# Mutating a helical minibinder against a Bacillota flavoprotein domain-containing protein

Target, a flavoprotein domain-containing protein from Bacillota (possibly a single domain of it): MTEQGKRIQSRIAWGITGAGHFLPSCLDVLLALNQADIFLSKAAREVLLSYDLYEKLQKFQHRIYMDTSAGSPPVTKLYLGEYKLVVIAPVTSNSIAKMVSGISDNLITNLFAHAGKCQIPVILLPCDSKPEINSLTPRGDQVLVHVRKIDLENINRLASWPGVTLATDPEQLKSHLHTFLV

Starting minibinder, 63 residues: RSELASELTKLLGEEYKKHKLTPRDYSKLFNEMYIEIQQNDDWGIEEVKKLVEKRVKEFLESQ

Predicted starting complex, target first:
């Protein structure tokens, strides 16, 4: 991107998928950013509502793009140079499976695919990165999740993808962000 | 574990700034080293420091 095509600097495209694990912490990191556009999957909207976090997100007064169809106009902003970084956090095992398979059938998987085509760095925070995970339900109940072997294998496949940085938890996500944004 | 991952991110972040690495360089180095750390349950902070030094040196020499 040349200086001539640069009208909006340093913006981050932040995708949210339908995972409750890490969601409140990811939102805290996101809402501390000054220049982020938010991309919501259909499932993410419902999960945000169930955790009572959707209103908090709306009050941030930033652009929010909803998943209404695959290939929506907001993805073209990547090609116009409006984003220097893509974050997808939290990202579900289902979304990761689509990503490693080259499926781009919704807003978030399109965001990921086109970021790769534009050579824009991507940070991913998988919600299911360990064989067993303690997670909280929207009501605050603690549940034990047994992560499927295939989901762990798909995360490992992403480790070799050019321009994709994996985060293990929200604190590491924050650290990667600080590294890239300075 | 999480302490080791934090140390990796800190040290690699310093190398990123020092050597003006690209985000692609950072991603490759981080992901490879993170996997290696996970495969070595008996490692501590010193092993992570040595790993970062070794991998960054090898990367720079391959340029």
């Amino acid at each position: 991107m040349t200086e001539q095509g640069k009208r909006i600097q340093s913006r981050i495209a932040w995708g949210i998928t339908g995972a409750g694990h890490f969601l409140p912490s990811c939102l805290d990191v996101l809402l501390a950013l000054n220049q982020a556009d938010i991309f919501l999957s259909k499932a993410a909207r419902e999960v945000l509502l169930s955790y009572d976090l959707y209103e908090k997100l709306q009050k941030f007064q930033h652009r929010i793009y909803m998943d209404t169809s695959a290939g929506s106009p907001p993805v073209t902003k990547l090609y116009l140079g409006e984003y220097k970084l893509v974050v997808i956090a939290p990202v579900t095992s289902n979304s990761i499976a689509k990503m490693v398979s080259g499926i781009s059938d919704n807003l978030i998987t399109n965001l990921f695919a086109h970021a790769g085509k534009c050579q824009i760095p991507v940070i991913l925070l998988p919600c299911d990165s360990k064989p067993e995970i303690n997670s909280l339900t929207p009501r605050g109940d603690q549940v034990l999740v047994h992560v499927r072997k295939i989901d762990l294998e798909n995360i490992n496949r992403l480790a070799s993808w050019p321009g994709v940085t994996l985060a293990t938890d929200p604190e590491q996500l924050k650290s990667h962000l600080h590294t890239f944004l300075v | 574990r999480s302490e080791l991952a934090s140390e990796l991110t800190k040290l690699l972040g310093e190398e990123y700034k020092k050597h003006k690495l690209t985000p692609r360089d950072y991603s490759k180095l981080f992901n490879e080293m993170y996997i290696e750390i996970q495969q070595n349950d008996d490692w501590g902070i010193e092993e992570v420091k040595k790993l970062v030094e070794k991998r960054v040196k090898e990367f720079l020499e391959s340029q």

The site centered on a target strand, Val164 to Leu166, and the helices carrying Ala159 and Gln172 to Phe180. Binder helix 2 lay against the strand, both helices and nearby loops, while binder helix 1 followed the target from Gln172 to Val182.

All structures and binding effects here were predicted by computation, and none was measured. Each mutant was made from and compared with the baseline, the best design up to that point.

## 1. p.Ile35Gln

Ile35, in binder helix 2, rested against target Ala159. The glutamine mutant outperformed the starting design in silico and became the baseline. Gln35 found no lasting partner, so the contacts did not explain the gain.

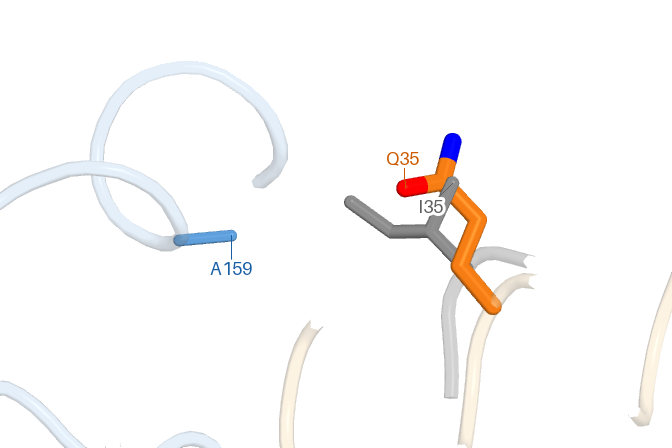
Binder p.Ile35Gln beside target Ala159, with the old side chain in gray, the new one in orange and the target in blue. The close-ups each come from a single predicted structure, whose polar contacts are dashed; a bond that most other predictions lack is treated as absent in the text.

## 2. p.Ala5Tyr + p.Arg24Glu

Binder Ala5 in helix 1 grazed target Gln172, while Arg24 in helix 2 lay against target loop residues Gln119, Pro162 and Gly163. The pair was computed to be unfavorable and was dropped. Tyr5 still only brushed Gln172, and Glu24 lost the loop contacts. That loss was a plausible cause, although this mutant could not separate the mutations.

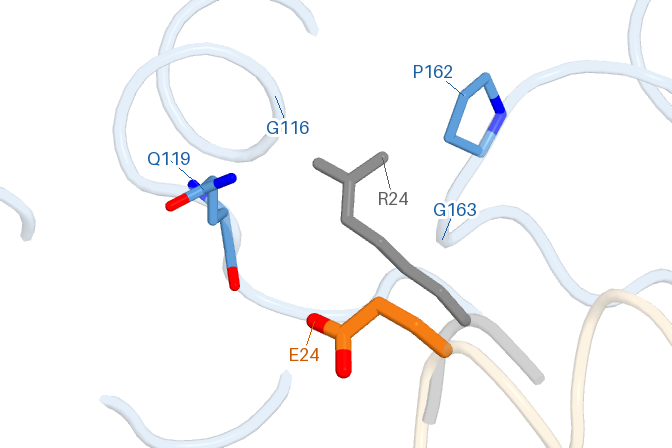
Binder p.Arg24Glu with target Gly116, Gln119, Pro162 and Gly163.

## 3. p.Tyr26Leu + p.Asn31Glu

In binder helix 2, Tyr26 hydrogen-bonded to target His176 and nestled among Thr165, His176, Thr179 and Phe180. Binder Asn31 hydrogen-bonded to the target backbone at Ala159, Val164 and Leu166. The mutant underperformed severely in silico and was discarded. It could not be placed reliably on the target. Losing the aromatic ring and hydroxyl, or pushing a longer, charged side chain toward the backbone, could each have been responsible.

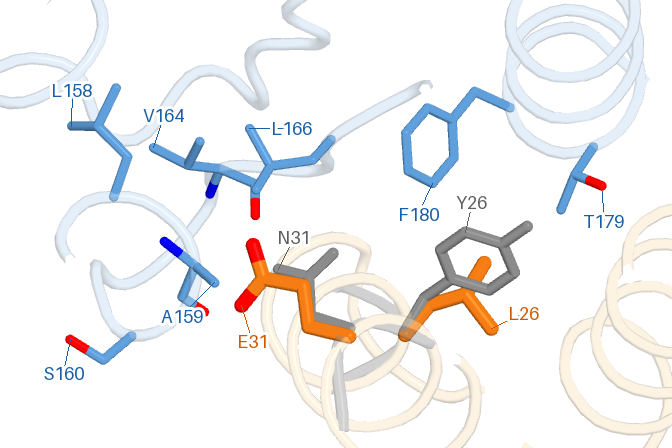
Binder p.Tyr26Leu + p.Asn31Glu laid onto the earlier design's pose, near target Ala159, Val164, Leu166, Thr179 and Phe180.

## 4. p.Ser6Asn

Ser6, in binder helix 1, had no consistent contact with the target. Asparagine was computed to be roughly neutral, and the baseline stayed. The longer side chain just reached target Gln172, apparently too lightly to matter.

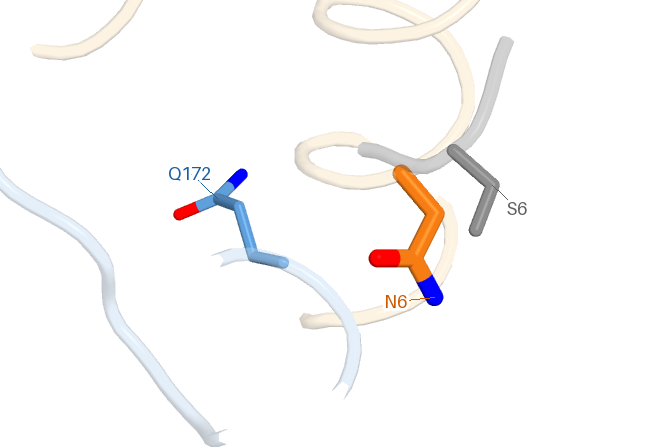
Binder p.Ser6Asn beside target Gln172.

## 5. p.Ser27Ile

Binder Ser27 sat against Thr165 of the target strand and hydrogen-bonded to it. Isoleucine was computed to be strongly unfavorable, so serine remained. No dependable binding arrangement emerged. Isoleucine is branched and lacks a hydroxyl, so it probably crowded the strand while giving up the bond.

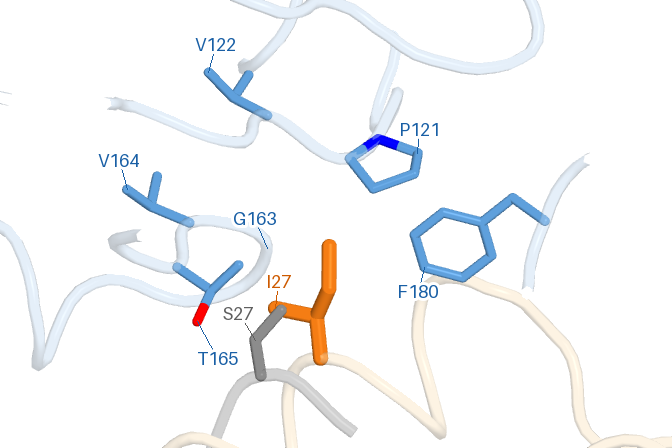
Binder p.Ser27Ile among target Pro121, Gly163, Val164, Thr165 and Phe180.

## 6. p.Arg24Gly

This mutation removed the binder side chain that leaned on target Gln119, Pro162 and Gly163. The mutant underperformed in silico and was set aside. Gly24 only skimmed Gly163, and binder Tyr26 lost its contact with target Thr165. Glycine can destabilize a helix, but the feature shared with the earlier glutamate was lost loop packing, which suggested that arginine's reach was useful.

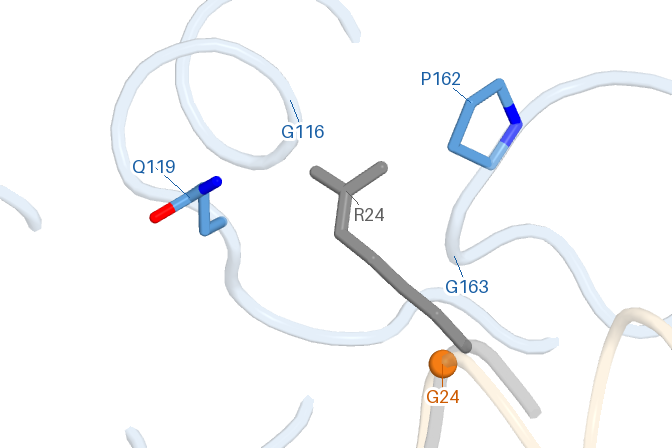
Binder p.Arg24Gly with target Gly116, Gln119, Pro162 and Gly163.

## 7. p.Gly13Leu

Gly13, in binder helix 1, made glancing contact with target Thr179. With leucine there, the design underperformed by a wide margin in silico, and glycine was kept. The mutant's position on the target was uncertain. There may have been no room for a large side chain: a residue with little contact can still matter by being small.

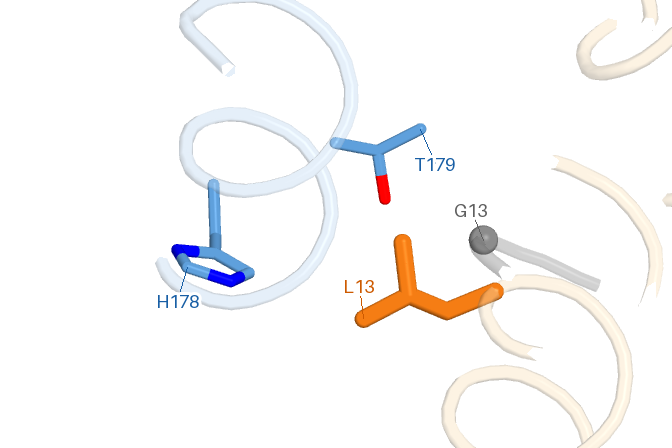
Binder p.Gly13Leu near target His178 and Thr179.

## 8. p.Ala5Tyr + p.Phe30Ser + p.Gln38Arg

Binder Ala5 brushed target Gln172. In helix 2, Phe30 pressed against target Gln172 and His176, and Gln38 had no stable partner. The combination was computed to be favorable, and all three mutations entered the baseline.

The new contacts were light: Tyr5 with target Gln172, Ser30 with Thr165 and His176, and Arg38 with Asn156. Binder Thr9 also gained packing against His176. Removing the phenyl ring may have let helix 1 settle against the target, but this mutant alone could not assign the credit.

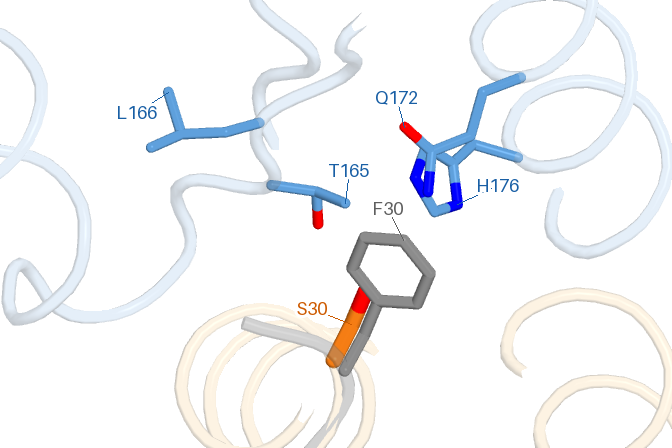
Binder p.Phe30Ser with target Thr165, Leu166, Gln172 and His176.

## 9. p.Ser2Glu + p.Gly13Phe + p.Tyr26Phe

Binder Ser2, early in helix 1, made no regular contact, and Gly13 grazed target Thr179. Binder Tyr26 hydrogen-bonded to target His176 and lay against it, Thr179 and Phe180. Computed to be highly unfavorable, the set was rejected. The model gave no trustworthy placement. Bulk at position 13 was a likely culprit given the leucine result, though losing the Tyr26 hydroxyl may have contributed.

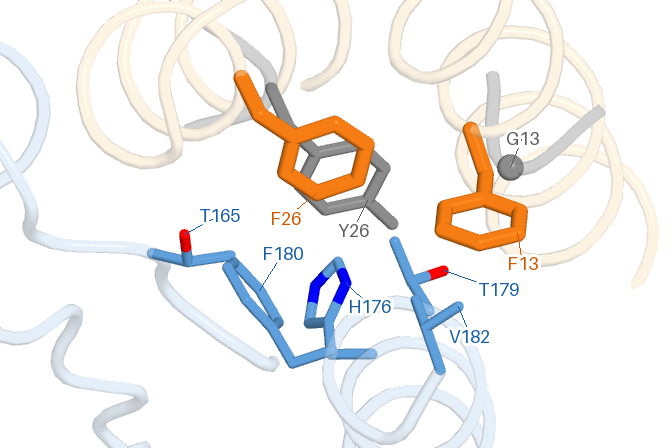
Binder p.Gly13Phe + p.Tyr26Phe near target Thr165, His176, Thr179, Phe180 and Val182.

## 10. p.Ser30Phe

Binder Ser30, in light contact with target Thr165 and His176, was changed back to phenylalanine. The reversion underperformed in silico, so serine stayed. The ring again packed against target Gln172 and His176, while binder Thr9 lost its His176 contact. This isolated a benefit of serine in this background, and suggested that a large nonpolar ring suited these polar neighbors poorly despite touching them more.

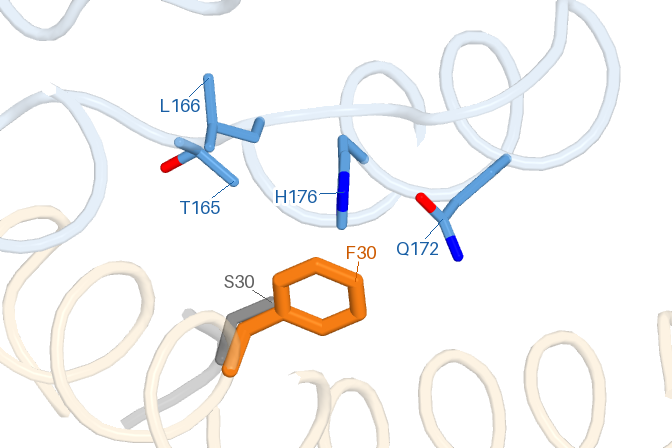
Binder p.Ser30Phe with target Thr165, Leu166, Gln172 and His176.

## 11. p.Gly13Lys + p.Tyr26Glu

Binder Gly13 lay just within reach of target Thr179, and Tyr26 engaged target His176, Thr179 and Phe180. In silico, the mutant greatly underperformed the baseline, which was retained. Its contacts could not be read with confidence. Every large residue tried at position 13 had accompanied a steep decline, consistent with crowding, although replacing an aromatic ring with a charge beside Phe180 could also have been costly.

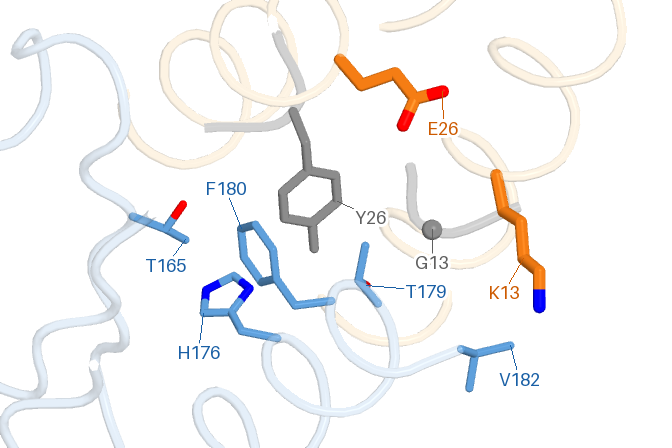
Binder p.Gly13Lys + p.Tyr26Glu near target Thr165, His176, Thr179, Phe180 and Val182.

## 12. p.Thr9Val + p.Ser30Tyr + p.Asn31Ser

Binder Thr9 hydrogen-bonded to target Gln172 and rested on Ser175 and His176. Binder Ser30 skimmed target Thr165 and His176, and Asn31 bonded to the target backbone at Ala159, Val164 and Leu166. These mutations were computed to be very unfavorable together and were not kept.

Val9 preserved the packing but lost the hydrogen bond. Ser31 still bonded to Ala159 and Val164, while the Leu166 bond passed to Tyr30. Binder Tyr5 gained a backbone hydrogen bond with Gln172, but Ser27 and Tyr34 lost packing on target Thr165 and Thr168, respectively. Helix 2 may have been seated less well, with no single mutation clearly to blame.

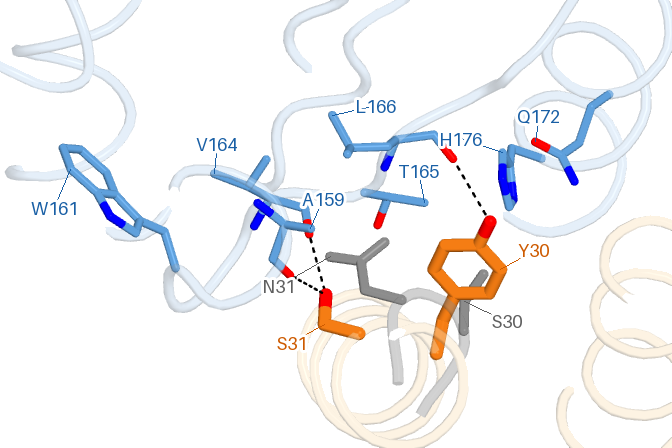
Binder p.Ser30Tyr + p.Asn31Ser with target Ala159, Val164, Thr165, Leu166 and His176.

## 13. p.Ser6Asn + p.Gln35Ile

Binder Ser6 still lacked a partner, whereas Gln35 had by now formed a hydrogen bond to target Asn156. This mutant outperformed the baseline in silico and replaced it. Asn6 lightly met target Asp169, Glu171 and Gln172, and Ile35 returned to Ala159. Binder Asn31 gained packing against target Leu166, while binder Tyr16 lost contact with Phe180.

Earlier, Asn6 alone had been neutral and glutamine had been preferred at position 35. The effects therefore seemed to depend on each other or on the mutations adopted in between.

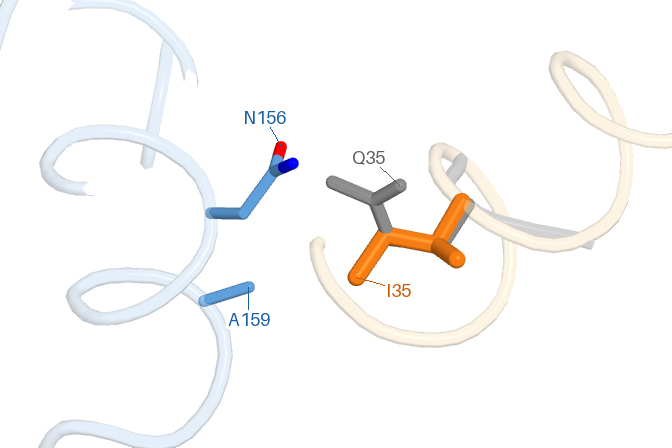
Binder p.Gln35Ile beside target Asn156 and Ala159.

## 14. p.Ser30Ala + p.Asn31His

Binder Ser30 lightly touched target Thr165 and His176, while Asn31 combined its backbone bonds with packing against target Ala159 and Leu166. The pair was computed to be sharply unfavorable, leaving the baseline unchanged. No convincing complex was predicted. A histidine ring probably could not reproduce the amide's bonding geometry, though an effect of alanine was not excluded.

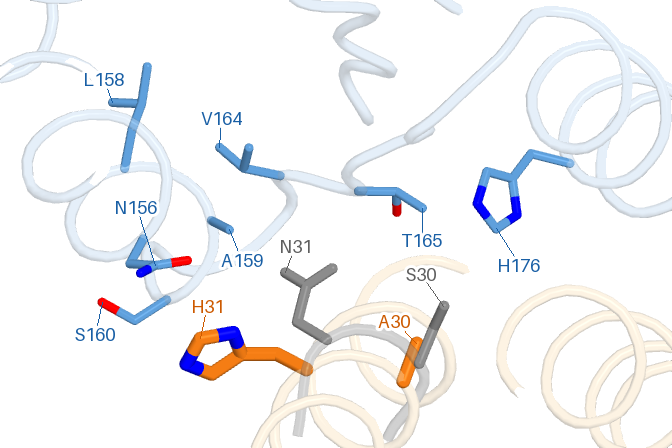
Binder p.Ser30Ala + p.Asn31His near target Asn156, Ala159, Val164, Thr165 and His176.

## 15. p.Ser30His

Binder Ser30, at the fringe of target Thr165 and His176, was next mutated alone. Histidine performed about as well in silico and was not adopted. It hydrogen-bonded to target Gln172 and the Leu166 backbone and packed against His176. Binder Tyr26 regained target Thr165, while binder Lys17 lost Val182. The new bonds may have offset the cost of accommodating a ring, which phenylalanine's side chain could not do.

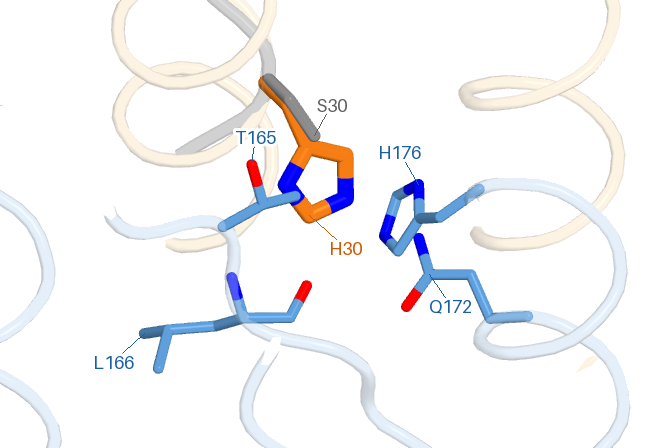
Binder p.Ser30His with target Thr165, Leu166, Gln172 and His176.

## 16. p.Ser27Pro

In this baseline, binder Ser27 lay against target Gly163 and Thr165 and hydrogen-bonded to the latter. Proline underperformed heavily in silico and was discarded. It packed along Gly163, Val164 and Thr165 but made no hydrogen bond. Proline tends to distort helices, and like isoleucine it lacks the hydroxyl that this position appeared to need.

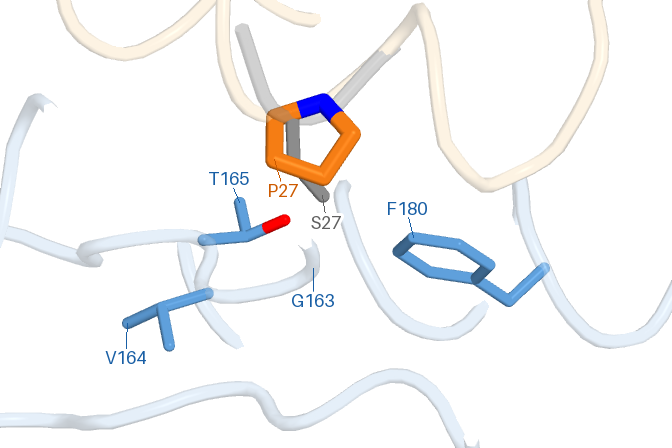
Binder p.Ser27Pro with target Gly163, Val164, Thr165 and Phe180.

## 17. p.Asn31Asp

Binder Asn31, bonded to the backbone of target Ala159, Val164 and Leu166, was exchanged for its similarly shaped acid. The mutation was computed to be strongly unfavorable, and asparagine stayed. Asp31 kept the packing and the Leu166 bond but lost the bonds to Ala159 and Val164, while binder Ile35 gained contact with target Asn156.

Asparagine's amide both donates and accepts hydrogen bonds, whereas aspartate's carboxylate only accepts. The likely problem was a negative charge facing backbone carbonyls that needed a donor.

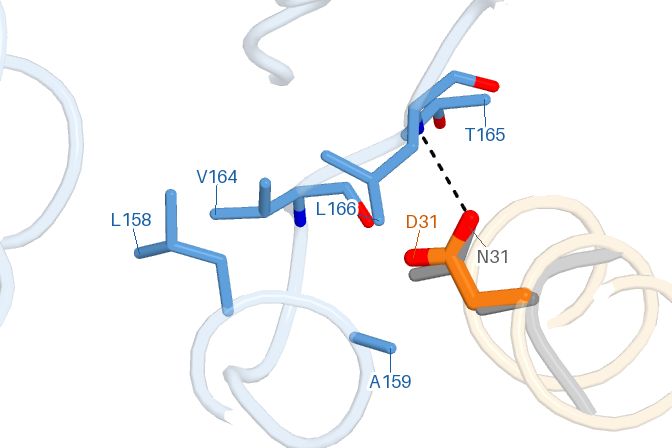
Binder p.Asn31Asp with target Leu158, Ala159, Val164, Thr165 and Leu166.

## 18. p.Glu14Lys

Glu14, in binder helix 1, had no persistent target contact. The charge reversal outperformed the baseline in silico and was carried forward. Lys14 had no partner either, so direct contacts offered no explanation. Longer-range attraction to acidic target residues such as Asp169 and Glu171 was one possibility, and altered charge interactions within the binder were another.

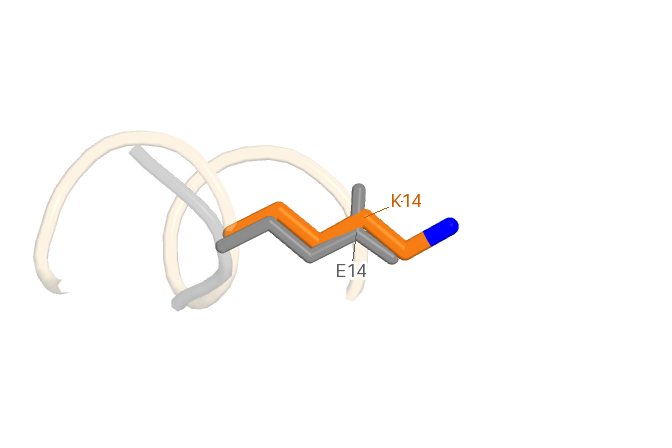
Binder p.Glu14Lys, with no target residue close enough to be drawn.

## The resulting design

The best design overall was mutant 18, which differed from the start by p.Ala5Tyr + p.Ser6Asn + p.Glu14Lys + p.Phe30Ser + p.Gln38Arg. It far outperformed the start in silico, and its interface was predicted with confidence. In that model, binder Tyr5 rested on target Thr168, Asn6 met Glu171 and bonded to the Gln172 backbone, and Arg38 hydrogen-bonded to Asn156.

Final sequence: RSELYNELTKLLGKEYKKHKLTPRDYSKLSNEMYIEIRQNDDWGIEEVKKLVEKRVKEFLESQ

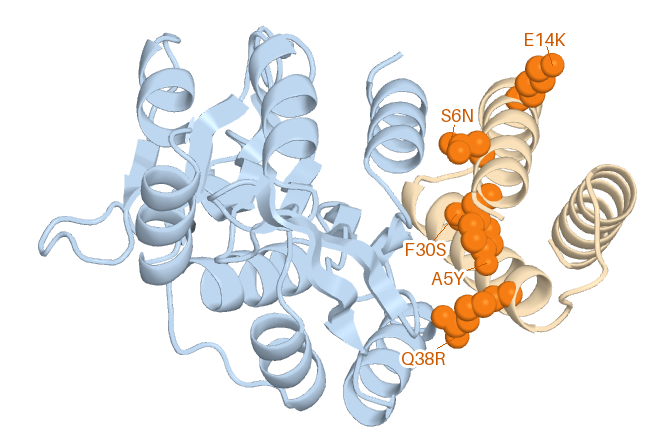
The whole final complex, with the target in pale blue, the binder in pale orange and side chains that differ from the start as orange spheres.

## What this target wants from a binder

The predictions favor an interface carried by binder helix 2, with precise polar contacts to the target strand. Position 31 does best with asparagine, a donor and acceptor for the target backbone, and position 27 with a small hydroxyl-bearing serine facing target Thr165. A long arginine at 24 reaches the loop around target Pro162. Tyrosine at 26 supplies aromatic packing and a bond to target His176, although it was never mutated alone.

Around that core, the predictions favor glycine at binder position 13, lysine over glutamate at 14, and serine or histidine over phenylalanine at 30. Tyr5, Asn6, Ile35 and Arg38 were favorable only as parts of combinations, so their individual value is less certain.

The predictions argue against bulk at 13, isoleucine or proline at 27, shortening 24, and replacing the amide at 31, even with an acid of the same shape. Added contact alone did not reliably improve predicted binding.